The target was the arginine repressor of an Oscillospiraceae bacterium, a member of a family of transcription factors that regulate arginine metabolism. The site was a largely helical, nonpolar surface bordered by loops and a few basic side chains.

Target sequence: MKSERQQKILELIREYEIETQEELIFYLNKYGFETTQATVSRDIRELKLTKVTNSVGNYKYAVQGTASGAIPAPKFNGALVDSITKVSFANNIIVLKTFPGLANAIGAGIDAIRSPEILGCIAGDDTVMVVVASDGAAEDLADKIKHMMRSA

Starting minibinder sequence: STRRERRRREFEEAQERLREAAERGDLEALRELFEDAYFEFIDDAPLFDMGPFVFMFEMLEYDLEQAQ

The third helix of the 68-residue binder lay across the target helices bearing Val81, Ala105, Ile113 and Met148, while its second helix reached toward the target's Gln21, Arg45 and Lys51. All structures and binding effects described here were predicted computationally, and none was measured in the laboratory. Each mutant was compared with the best design so far, termed the baseline.

The first mutant combined F39Y, G51L and M59W. Binder Phe39 had rested on target Ile44, Gly51 had grazed Gly78 and Leu80, and Met59 had contacted Ile113 and Met148. Carrying these substitutions, the binder formed a stronger predicted interaction and became the baseline. On the target, the new tyrosine added Arg45 and a hydrogen bond to the Leu49 backbone, the leucine covered Leu80 and Ala105, and the tryptophan extended to Leu141, Lys144 and Ile145. Greater nonpolar burial was a plausible cause, although no substitution could be credited individually.

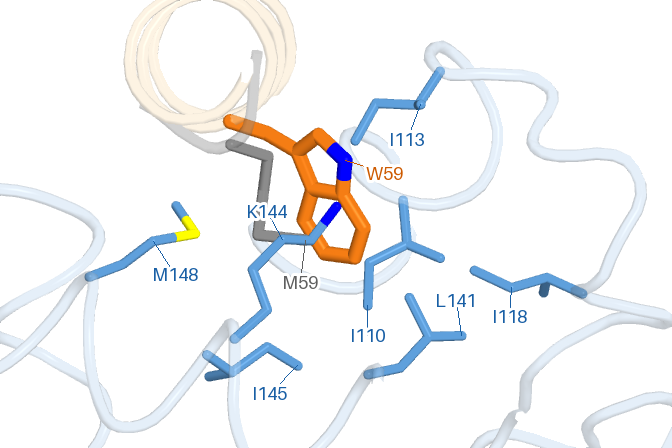
M59W beside target Ile113, Leu141, Ile145 and Met148, with the old side chain gray, the new one orange and target residues blue. In every panel, a dashed line is a polar contact in that particular model; a bond that most other predictions lack is treated as absent in the text.

E58L replaced a binder glutamate that hydrogen-bonded to the backbone of target Ala79, Leu80 and Val81. Binding dropped sharply, per the model. The leucine kept no stable contact, and the binder adopted a different pose. A carboxylate can accept hydrogen bonds from exposed backbone amides whereas leucine cannot, so an anchor for the helix had probably been lost.

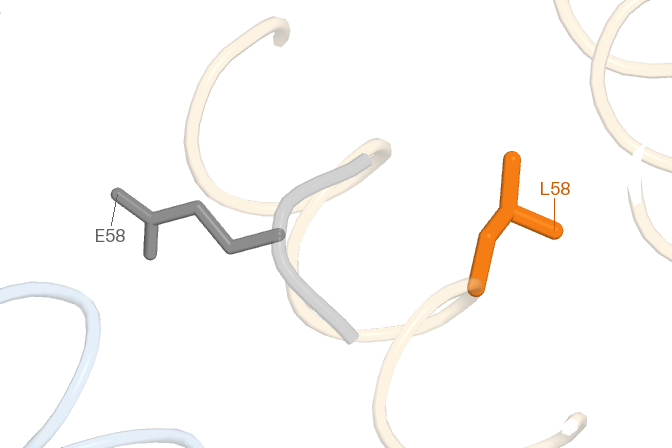
E58L with the old binder laid onto the new pose, where no target residue is close enough to be drawn.

P52G removed a binder proline that sat against target Ala105 and Ala108. It was predicted to improve binding, and was carried forward. The glycine only brushed those alanines and Gly109, but binder Phe48 gained contact with target Ala105, and Glu58 with Ala79. Removing the ring may have let the helix settle against this surface of small side chains.

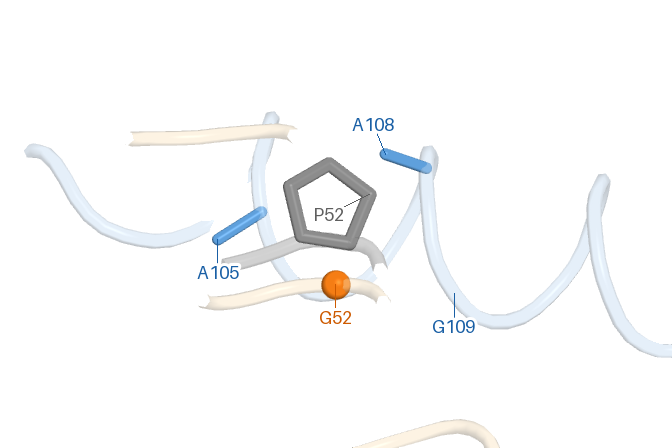
P52G opposite target Ala105, Ala108 and Gly109.

D43T, G52D and M56Y were introduced together. Binder Asp43 had formed a salt bridge with target Lys51 and hydrogen bonds to Gln21 and Tyr61, Gly52 had lain near Ala108, and Met56 had covered Ala112 and Ile113. The predicted interaction was far weaker than that of the baseline. No reliable pose emerged, leaving the cause unresolved, though both charge and bulk had been added opposite a nonpolar target helix.

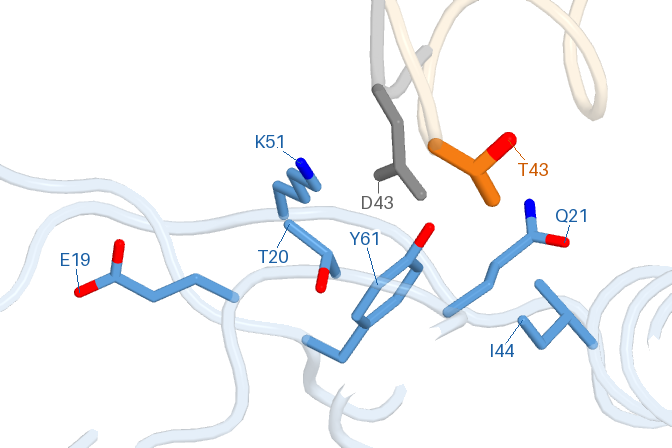
D43T laid onto the earlier design's pose, near target Thr20, Gln21, Lys51 and Tyr61.

The next mutant paired L47R with W59H. Binder Leu47 had touched target Tyr59, while binder Trp59 had occupied a pocket formed by Ile113, Ile118, Leu141, Lys144, Ile145 and Met148. Modelled binding fell steeply. The arginine retained target Tyr59 and bonded to the Gly57 backbone, but the histidine no longer reached Ile118, Leu141 or Ile145. Its smaller, more polar ring likely underfilled the pocket, although the arginine may have contributed.

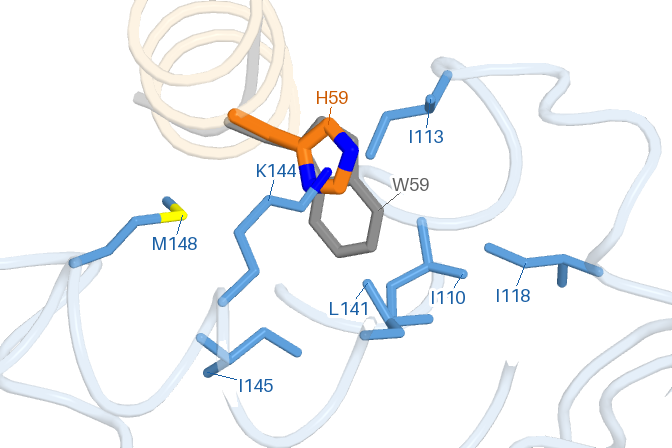
W59H among target Ile113, Ile118, Leu141, Ile145 and Met148.

Y38I and Y62K removed the binder tyrosines that, respectively, hydrogen-bonded to target Thr50 and lay against Lys144, His147 and Met148. Together they were predicted to impair binding severely. The model could not place the binder with confidence, so the losses could not be separated, though the lysine would have brought positive charge close to target Lys144.

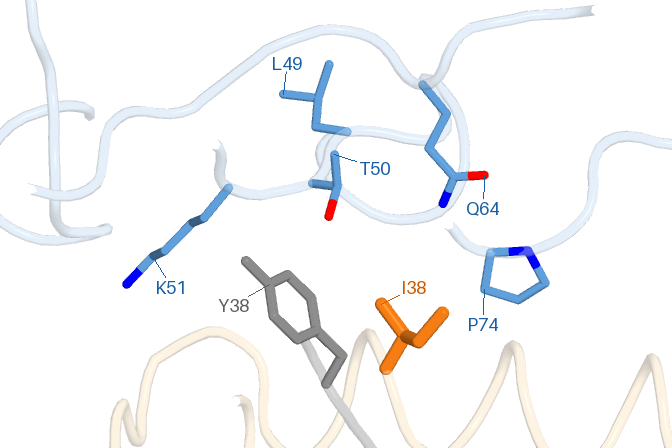
Y38I near target Leu49, Thr50 and Lys51.

R19S, L47K and L60M followed. Binder Arg19 had bonded to the backbone of target Ala112 and touched Arg114 despite their like charges, Leu47 had met Tyr59, and Leu60 had grazed Ile113. Carrying all three, the binder formed a weaker predicted interaction than the baseline. The serine scarcely reached Ala112, the lysine kept target Tyr59 and added a bond to the Gly57 backbone, and the methionine remained marginal. Losing the arginine's hydrogen bond may have outweighed any relief of repulsion, but this was not tested alone.

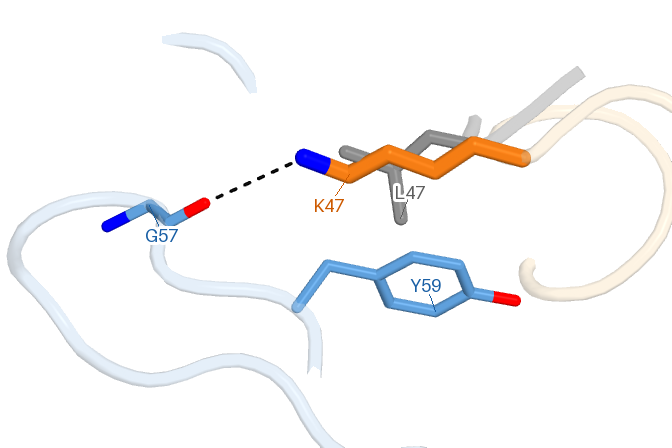
L47K beside target Gly57 and Tyr59.

Y39D, I42L and W59Y altered binder residues that had contacted, in turn, the target's Ile44, Arg45 and Leu49, its Lys51, and the pocket around Ile113. Binding dropped, per the model. The aspartate formed a salt bridge with target Arg45, while binder Asp36 lost its own, and the leucine moved to target Tyr61. The new tyrosine hydrogen-bonded to target Lys144 but missed Ile118 and Ile145, again suggesting incomplete filling, with the other substitutions as possible contributors.

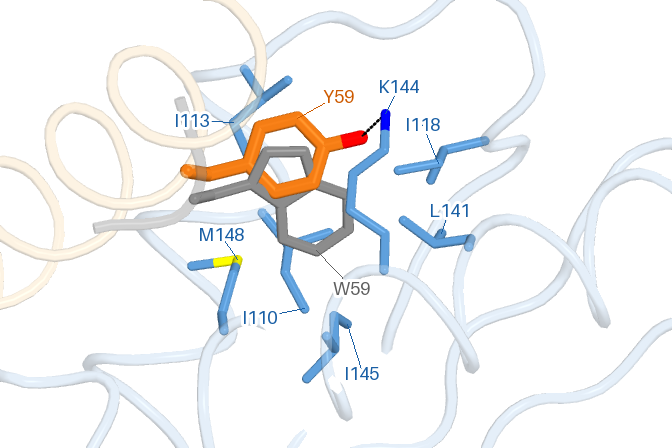
W59Y among target Ile113, Ile118, Leu141, Lys144 and Ile145.

M56E changed only the binder methionine lying over target Ala112 and Ile113. It greatly impaired computed binding. The glutamate kept Ala112 but lost Ile113, and neighbouring contacts loosened, including that of binder Phe55 with target Ile84. Desolvating a carboxylate against a nonpolar patch was the likely cost, which a new salt bridge from binder Glu16 to target Arg114 did not offset.

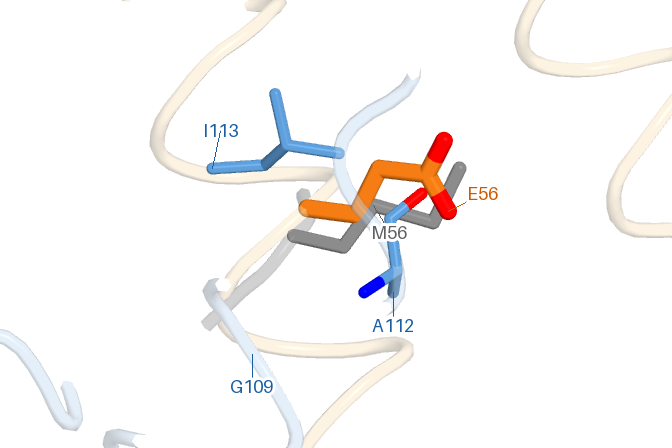
M56E facing target Gly109, Ala112 and Ile113.

M56L placed leucine over the same pair of target residues. The resulting interaction was predicted to be weaker than that of the baseline. Both contacts survived, but binder Phe55 lost target Ile110 and Trp59 lost Ile118. Hydrophobicity alone thus seemed insufficient, and the branched side chain may have kept its neighbours from seating fully.

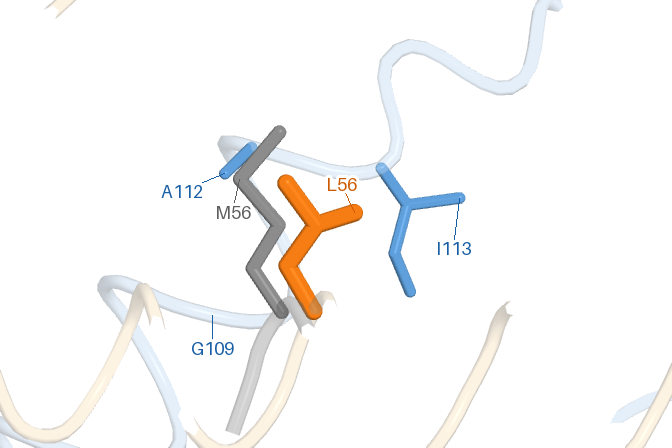
M56L facing target Gly109, Ala112 and Ile113.

Y62I removed the binder ring that lay against target Lys144, His147 and Met148. Modelled binding dropped markedly. The isoleucine held no lasting contact and the pose changed. A short, branched side chain presumably could not span the surface that the flat aromatic ring had covered.

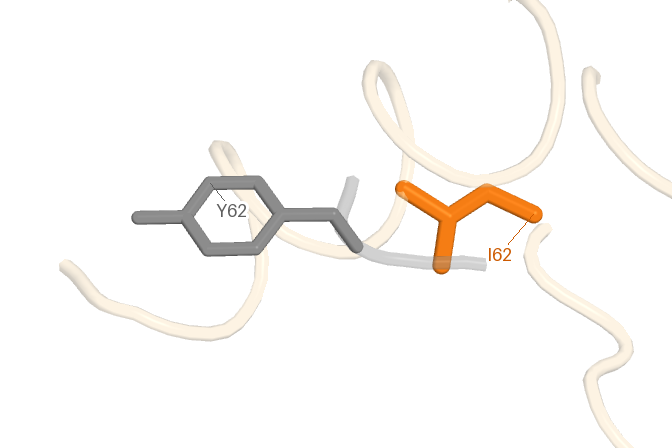
Y62I with the old binder laid onto the new pose, where no target residue is near enough to be shown.

Y38N replaced the binder tyrosine that was hydrogen-bonded to target Thr50. It was predicted to weaken binding a great deal. The asparagine touched target Phe76 instead, while binder Tyr39 lost its bond to Leu49 and Leu47 left target Tyr59. These scattered changes suggested that the ring had helped to position this part of the binder, but they did not fully explain so large an effect.

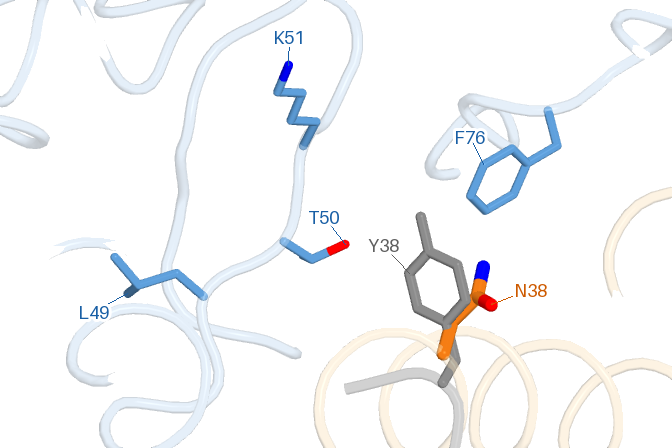
Y38N near target Leu49, Thr50, Lys51 and Phe76.

D43N, L47I and F48Y were then combined. Binder Asp43 had held its polar network with target Gln21, Lys51 and Tyr61, Leu47 had touched Tyr59, and Phe48 had rested on Asn104 and Ala105. The predicted interaction roughly matched that of the baseline, which was retained. The asparagine and isoleucine made no persistent contact, whereas the tyrosine kept target Ala105 and bonded to the Gly101 backbone. Either the lost contacts, including that of binder Tyr38 with target Thr50, mattered little, or the new bond compensated.

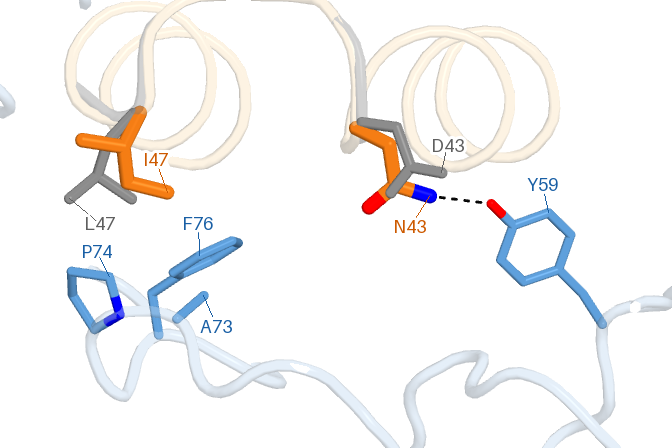
D43N and L47I with the old binder laid onto the new pose, near target Tyr59, Ala73, Pro74 and Phe76.

Y38N was next paired with Y62M, removing the binder's partners for target Thr50 and for Lys144, His147 and Met148. Binding fell heavily, per the model. No dependable pose was obtained. Because Y38N had been very costly by itself, the mutant revealed little about methionine at position 62.

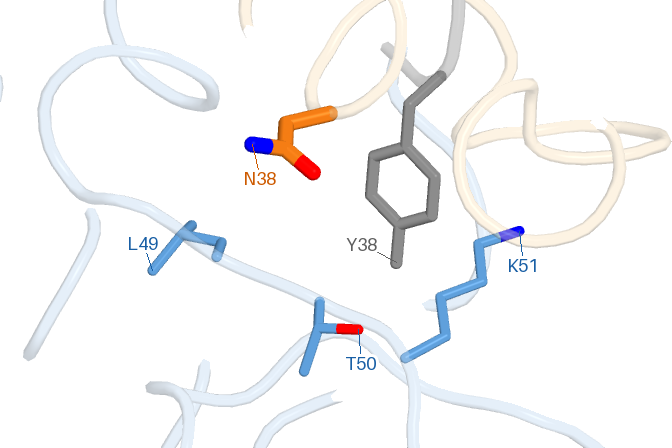
Y38N laid onto the earlier design's pose, beside target Leu49, Thr50 and Lys51.

M56Q returned to the binder methionine covering target Ala112 and Ile113. It impaired predicted binding. The glutamine preserved both contacts and added a hydrogen bond to the Ala112 backbone, which apparently did not repay the burial of a polar amide. The penalty was smaller than with glutamate, consistent with the absence of charge.

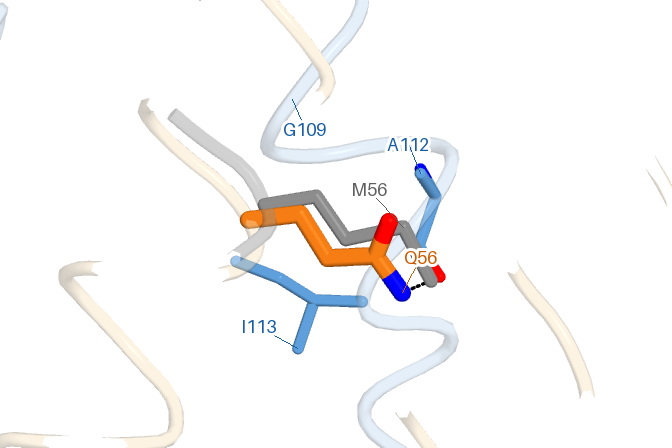
M56Q facing target Gly109, Ala112 and Ile113.

D43Y and F48V replaced the binder aspartate engaged with target Gln21, Lys51 and Tyr61 and the phenylalanine resting on Asn104 and Ala105. Carrying both, the binder formed a stronger predicted interaction and became the baseline. The valine kept the phenylalanine's partners, while the tyrosine only skimmed target Ile71. The pose shifted, with binder Tyr39 leaving target Ile44 and Arg45 for Ala73, and Tyr38 releasing Thr50. The contacts did not readily explain the gain, and neither substitution was isolated.

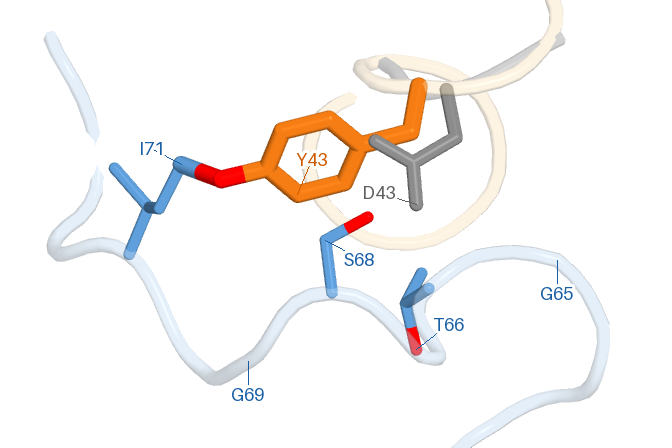
D43Y with the old binder laid onto the new pose, near target Thr66, Ser68 and Ile71.

This mutant was the best overall, carrying F39Y, D43Y, F48V, G51L, P52G and M59W. Its interface was modelled with confidence, and its predicted binding far exceeded that of the starting design.

Final sequence: STRRERRRREFEEAQERLREAAERGDLEALRELFEDAYYEFIYDAPLVDMLGFVFMFEWLEYDLEQAQ

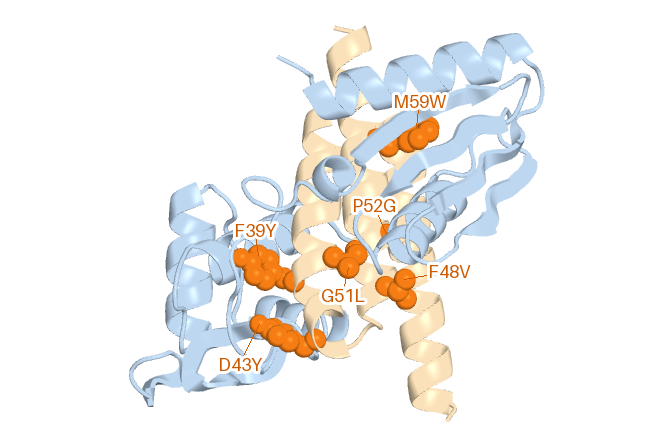
The final complex, with the target pale blue, the binder pale orange and side chains that differ from the start as orange spheres.

Taken together, the predictions favored an interface carried by the binder's third helix. Phe55, never varied, lay among target Leu80, Val81, Ile84, Ile106 and Ile110. The best designs had tryptophan at binder position 59, filling the pocket lined by target Ile113, Ile118, Leu141 and Ile145, and flexible, nonpolar methionine at 56. They held the edges with glutamate at 58, bonded to the target backbone at Leu80 and Val81, and tyrosine at 62, against His147 and Met148. Glycine was preferred to proline at 52, while Val48 and Leu51 supplied nonpolar cover for target Ala105. Binder Arg19 and Asp63 retained polar links to target Ala112 and Lys144, respectively.

The predictions disfavored charged, polar or branched replacements at binder position 56, leucine at 58, isoleucine at 62 and, less certainly, smaller rings at 59. Tyr38 appeared worth keeping even though its hydrogen bond was dispensable, as was the polar network of Asp43. Added hydrogen bonds and salt bridges generally did not compensate for poorer nonpolar packing on this target.